Side-chain edits in a nanobody directed at a YdhG-like protein

The target is a YdhG-like domain-containing protein from Chryseobacterium, or possibly one domain of it.

Target sequence: MNPIQEYFYRIDEPARSTLLFLRKKILESDPENITETLSFGLPFFKFKKKMLCYLYYSKKHKKHYISFYHGDRLDHPLLISEGRKKFKILLIDENEDLPVELILSLIMEVKKHIKF

Starting nanobody sequence: QVQLVESGGGLVQAGGSLRLSCAASGLTSDDYIMAWFRRAPGKEREFVAAIFLDNGRTYYADSVKGRFTISRDHAKNTVSLQMNSLRPEDTAVYYCAASEHIDLISSGNRDDSDYWGQGTRVTVSA

The site combines a hydrophobic, largely aromatic surface (F40, L42, F44, Y54, Y56, F87) with charged loop residues (K59, E82, R84, K85). The binder meets it mainly through CDR3, with further contacts from CDR1, CDR2 and the framework. Numbering is sequential along each chain and follows no antibody scheme.

All structures and binding changes described here are computed, not measured. Each round edits the parent sequence, meaning the best design so far.

Round 1 makes I102P in CDR3, and the predicted interaction with the target benefits. Isoleucine lies against target F40, L42 and Y54, whereas proline keeps L42 and Y54 and exchanges F40 for Y56. Its compact ring may suit this aromatic surface while stiffening the loop. The variant becomes the parent sequence.

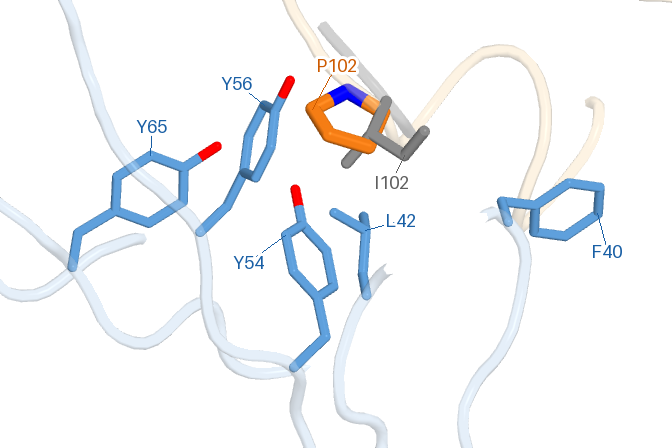
I102P, with the old side chain gray, the new one orange and target F40, L42, Y54, Y56 and Y65 blue. Only one of the repeated predictions is pictured each time, with dashes for its possible hydrogen bonds; the text goes by what most predictions agree on, which may be fewer bonds.

Round 2 tests D30W/D103W/S106V, and the computed verdict is a severely impaired binder. In the parent, D30 pairs with target K59, S106 touches F44, and D103 forms a salt bridge with R84 and a hydrogen bond with Y54. The variant cannot be placed reliably. Replacing paired carboxylates with bulky indoles is a plausible cause, though no edit is isolated.

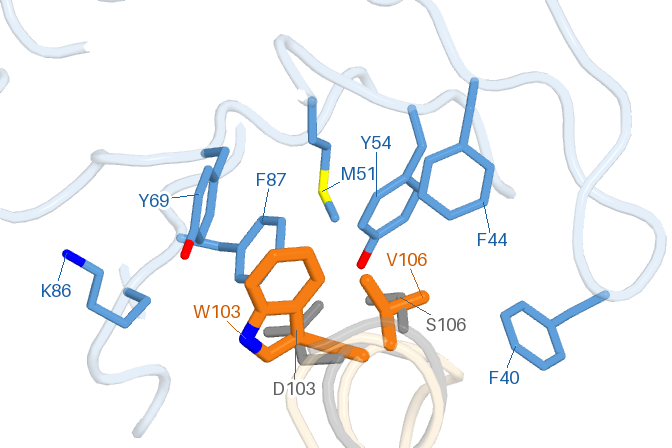
D103W and S106V laid onto the earlier pose, near target F44, Y54 and F87.

In round 3, the model suggests that H101D/D112S leaves affinity far lower than before. The parent's H101 rests against target E82 and R84, and its D112 pairs with K85. Both CDR3 edits alter the charge facing this target loop, and no dependable complex emerges.

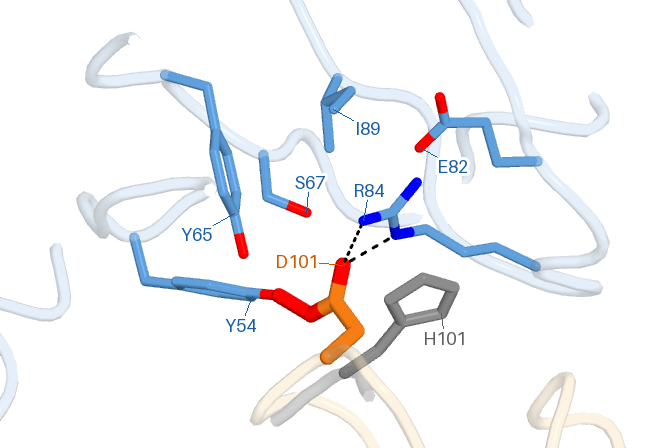
H101D with target Y54, Y65, E82 and R84.

With H101D/P102N in round 4, the target is expected to find the binder a much looser partner. Besides the change near target E82, a polar amide replaces the ring lying on L42, Y54 and Y56. The binding geometry is uncertain, and either edit could be responsible.

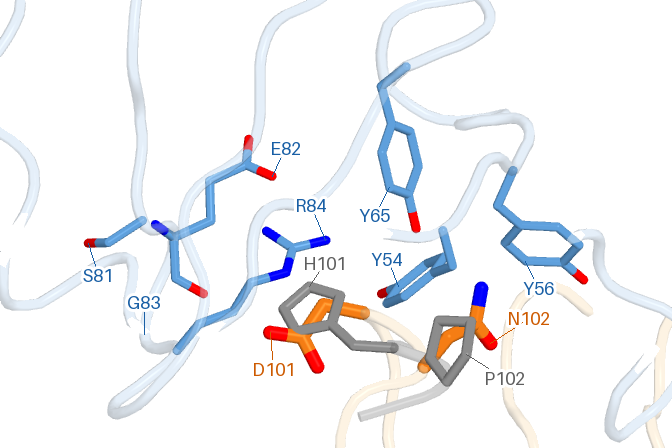
H101D and P102N laid onto the earlier pose, near target Y54, Y56, E82 and R84.

For D112G in round 5, the model reports greatly impaired binding. Glycine gives up the salt bridge to target K85, and binder H101 and D111 lose their packing against E82 and R84, respectively. Added flexibility may unsettle this stretch of CDR3.

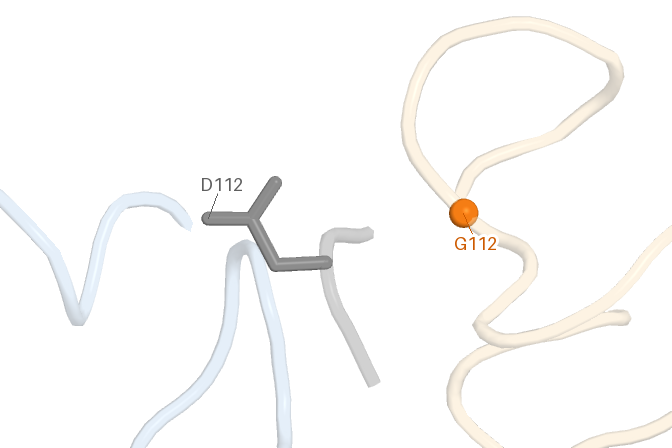
D112G, with the old binder laid onto the new pose.

After H101D alone in round 6, the modelled interface is much less stable. No convincing arrangement is found, but aspartate would put a negative charge near target E82 and remove the ring that lies against R84. This edit could by itself account for the losses in rounds 3 and 4.

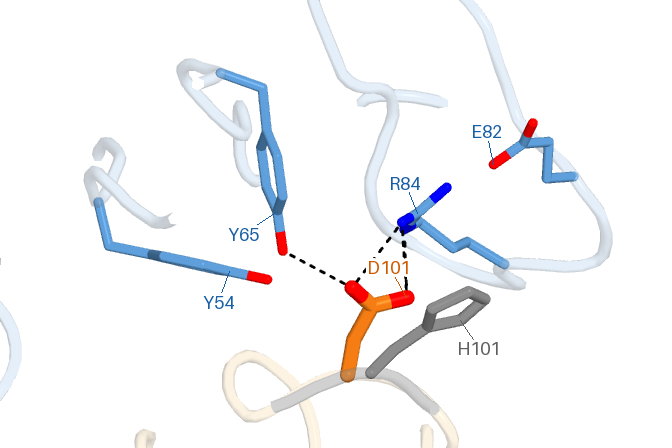
H101D with target Y54, Y65, E82 and R84.

Round 7 combines R57K/H101D, and the predicted interaction suffers badly. Lysine preserves a positive CDR2 charge that sits near target R10 in the parent. The complex is again unresolved, so lysine evidently does not rescue H101D, and its own effect is hidden.

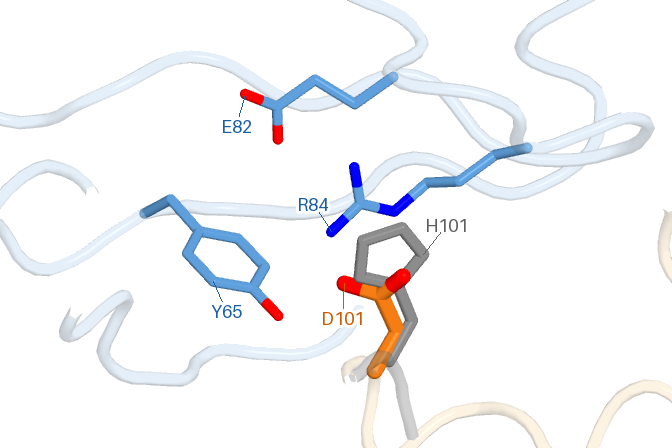
H101D laid onto the earlier pose, near target Y65, E82 and R84.

Round 8 tests D112S, and the computed verdict is an impaired binder. Serine only grazes target K85, where aspartate forms a salt bridge. The loss is milder than with glycine, suggesting that backbone restraint matters here as well as charge.

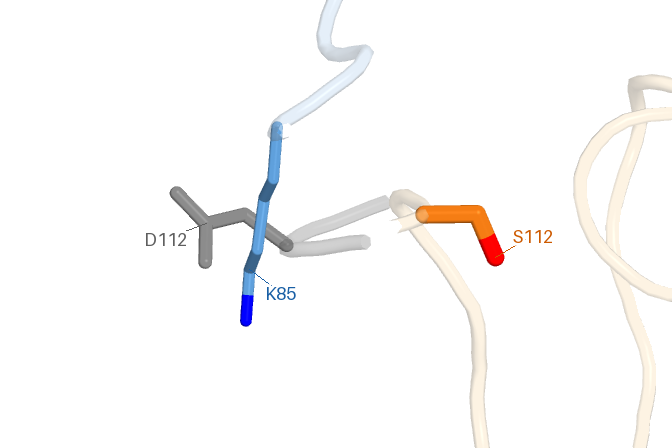
D112S beside target K85, with the old binder laid onto the new pose.

In round 9, the model suggests that I105L/N109E leaves affinity about where it was. Within CDR3, leucine covers target F40 as isoleucine does, and glutamate lies along K86 as asparagine does, without forming a salt bridge. Neither edit is kept.

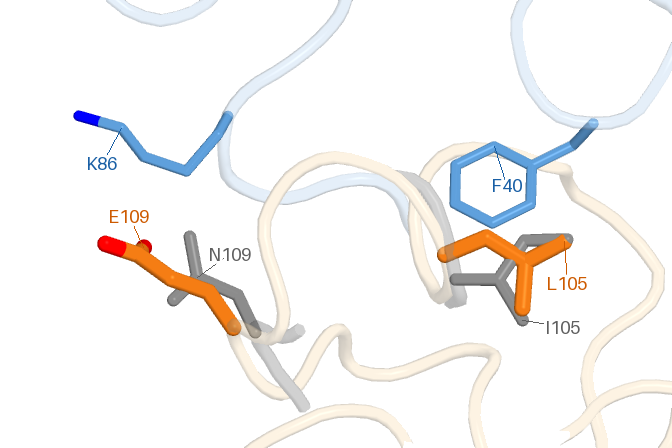
I105L and N109E with target F40 and K86.

With I105L/R110P in round 10, the target is expected to find an essentially unchanged partner. Leucine again meets target F40, while proline forfeits a backbone hydrogen bond to K85. New hydrogen bonds from binder H101 to R84 and the E82 backbone may compensate. The parent sequence still carries only I102P.

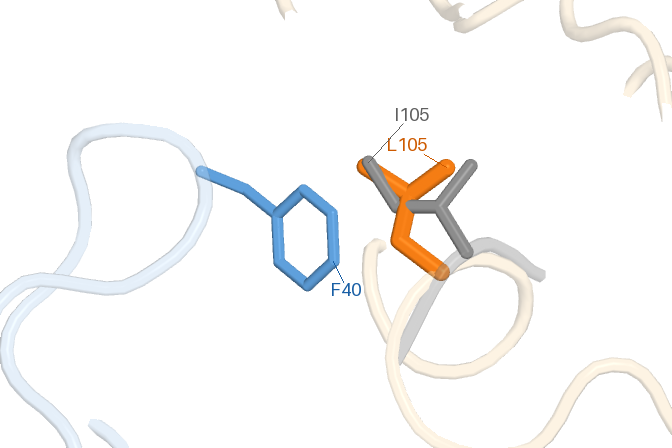
I105L beside target F40.

For D54F/P102E in round 11, the model reports severely impaired binding. Phenylalanine cannot preserve the CDR2 salt bridge to target K59, and glutamate would bring a charge onto L42, Y54 and Y56. Both seem costly, but there is no trustworthy structure to check.

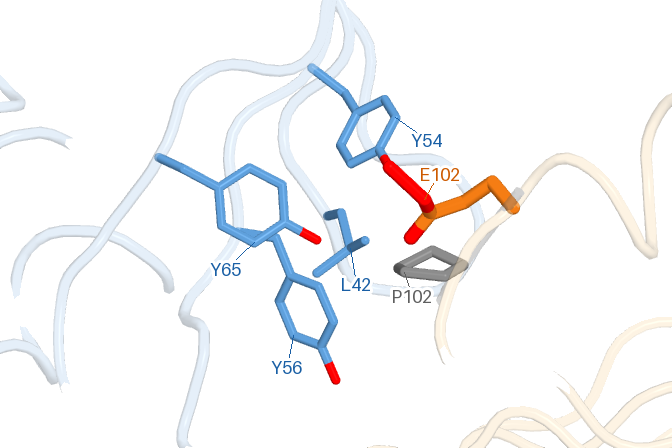
P102E with target L42, Y54, Y56 and Y65.

After S106V/S107T in round 12, the modelled interface is much more stable. Valine keeps the contact with target F44 and reaches M51, while threonine stays on F87. Binder D112 also gains a backbone hydrogen bond to G83. The larger, beta-branched side chains probably fill this hydrophobic area better than serines, though their contributions are not separated. Both enter the parent sequence.

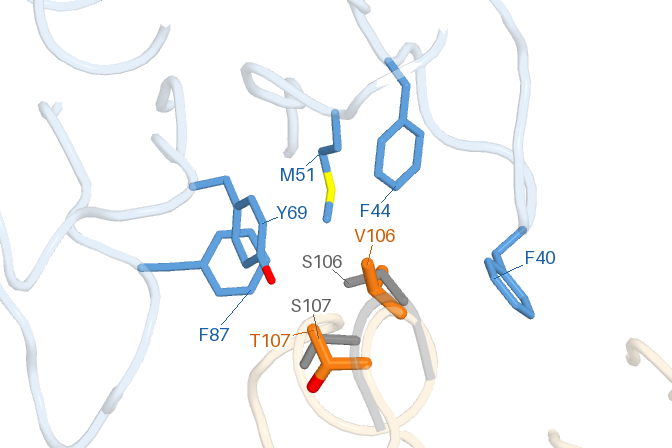
S106V and S107T with target F44, M51 and F87.

Round 13 makes S113V in CDR3, and the predicted interaction suffers badly. Serine touches target G83, whereas valine finds no lasting partner, and binder F47 and D111 lose their packing against F40 and R84, respectively. Beta branching may distort the loop here.

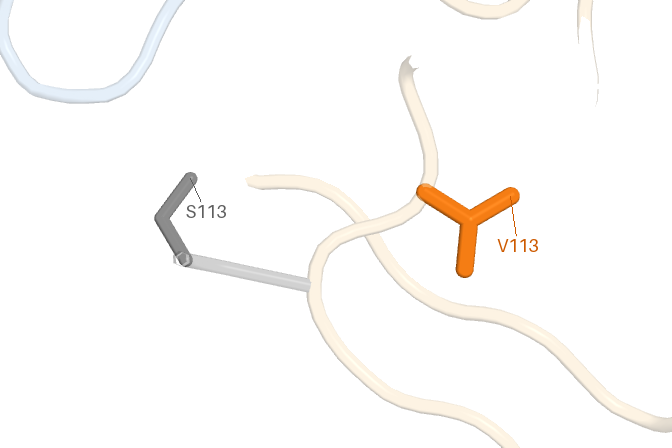
S113V, with the old binder laid onto the new pose.

Round 14 tests P102F, and the computed verdict is a greatly impaired binder. Phenylalanine retains proline's partners and adds target F40 and F44, so the contacts do not explain the result. Crowding or lost backbone restraint may outweigh the broader coverage.

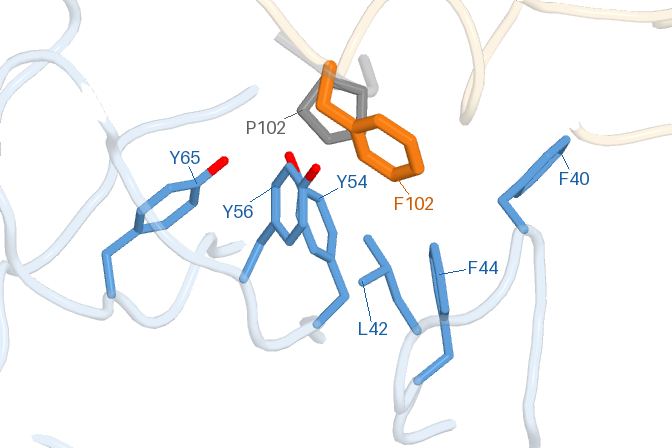
P102F with target F40, L42, F44, Y54 and Y56.

In round 15, the model suggests that P102G/V106A/S113Y leaves affinity far lower. Glycine and alanine remove nonpolar surface that faces target L42, Y54 and F44, while tyrosine adds bulk near G83. The binder has no reliable placement, and the effects cannot be separated.

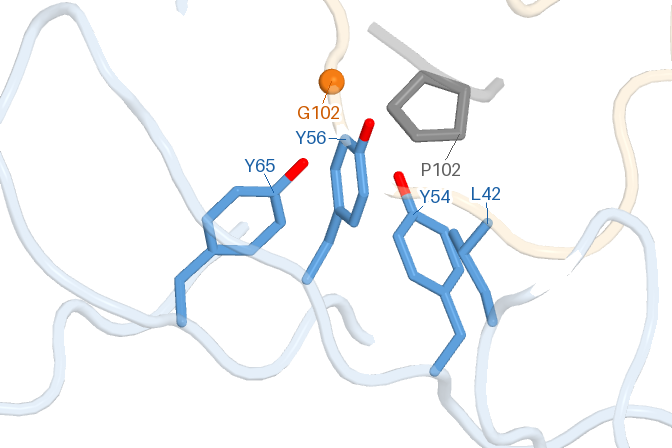
P102G laid onto the earlier pose, near target L42, Y54 and Y56.

With R57K/I105L/S113N in round 16, the target is expected to find a tighter partner. Lysine remains near the like-charged target R10, leucine stays on F40, and asparagine drops serine's contact with G83. Binder V106 trades M51 for F87, and D112 settles against G83 while losing its K85 salt bridge, so that pairing is apparently not essential. These contacts do not clearly explain the gain. All three edits join the parent sequence.

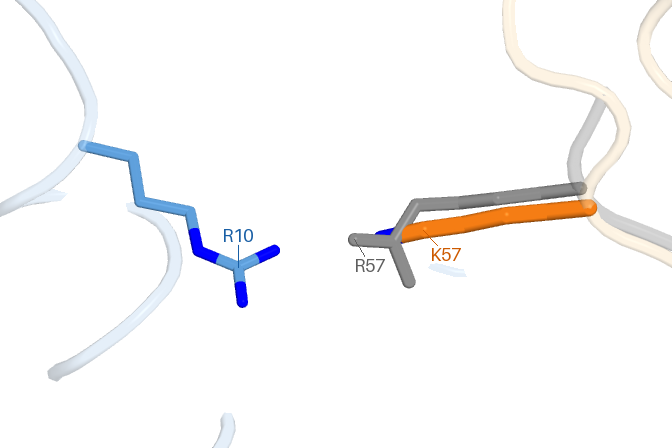
R57K beside target R10.

For P102L/N109D/D111S in round 17, the model reports greatly impaired binding. Leucine gains target F40 and F44 but leaves Y56, and D109 merely brushes K86, where asparagine has no steady contact. S111 lacks aspartate's packing against R84 and its hydrogen bond to the K85 backbone. Losing either the proline or this hold on the loop could explain the decline.

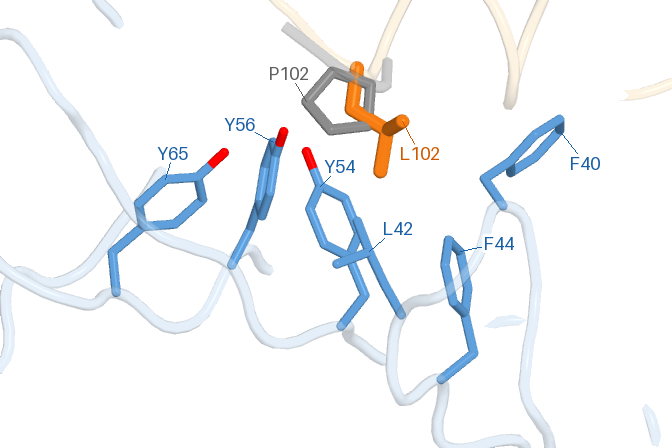
P102L with target F40, L42, F44, Y54 and Y56.

After D54P/N113P in round 18, the modelled interface is much less stable. P54 loses the salt bridge to target K59 and only skims Y56, while position 113 gains just a faint contact with K85. The binder shifts, separating its D31 from K59 and its F47 from F40. Lost charge pairing and backbone strain may both contribute, and the edits are discarded.

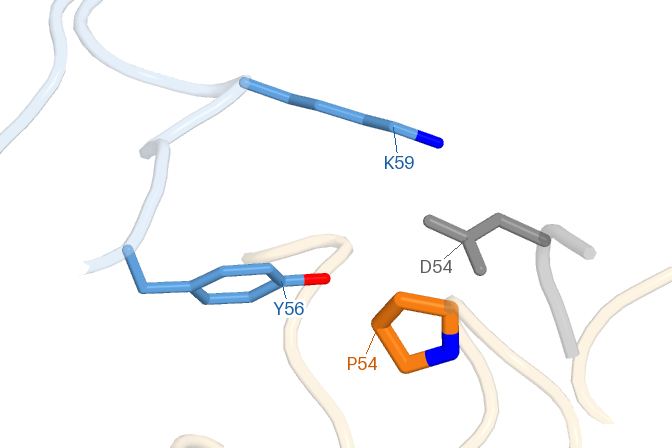
D54P with target Y56 and K59.

The best design overall comes from round 16. It carries R57K/I102P/I105L/S106V/S107T/S113N, has a confidently modelled interface and is predicted to bind far better than the starting nanobody.

Final sequence: QVQLVESGGGLVQAGGSLRLSCAASGLTSDDYIMAWFRRAPGKEREFVAAIFLDNGKTYYADSVKGRFTISRDHAKNTVSLQMNSLRPEDTAVYYCAASEHPDLLVTGNRDDNDYWGQGTRVTVSA

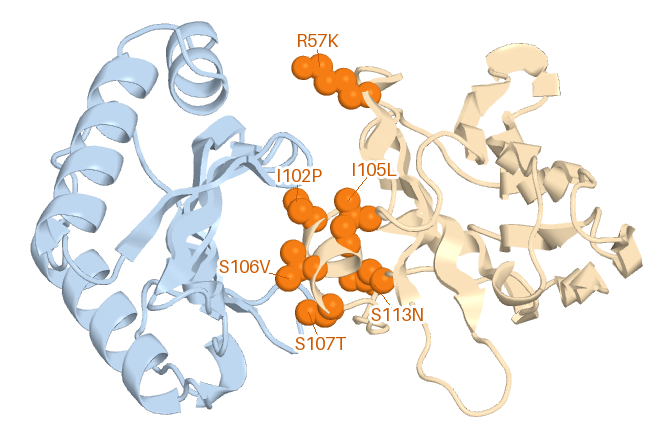
The final complex, with the target pale blue, the binder pale orange and side chains that differ from the start as orange spheres.

On the target's aromatic surface, the predictions favor modestly sized, largely nonpolar CDR3 side chains. These are proline at 102 against L42, Y54 and Y56, leucine or isoleucine at 105 against F40, and valine at 106 together with threonine at 107 against F44 and F87. Binder F47, F52 and Y59 also surround F40, although none is varied.

Around that core, they favor keeping the binder's polar contacts: H101 beside target E82 and R84, D103 with Y54 and R84, D111 and D112 along G83 to K85, and D31 and D54 at K59. Single edits argue against aspartate at 101, phenylalanine at 102, glycine or serine at 112, and valine at 113. Replacing D54, D103 or D111 also looks unfavorable, but that evidence comes only from combined edits.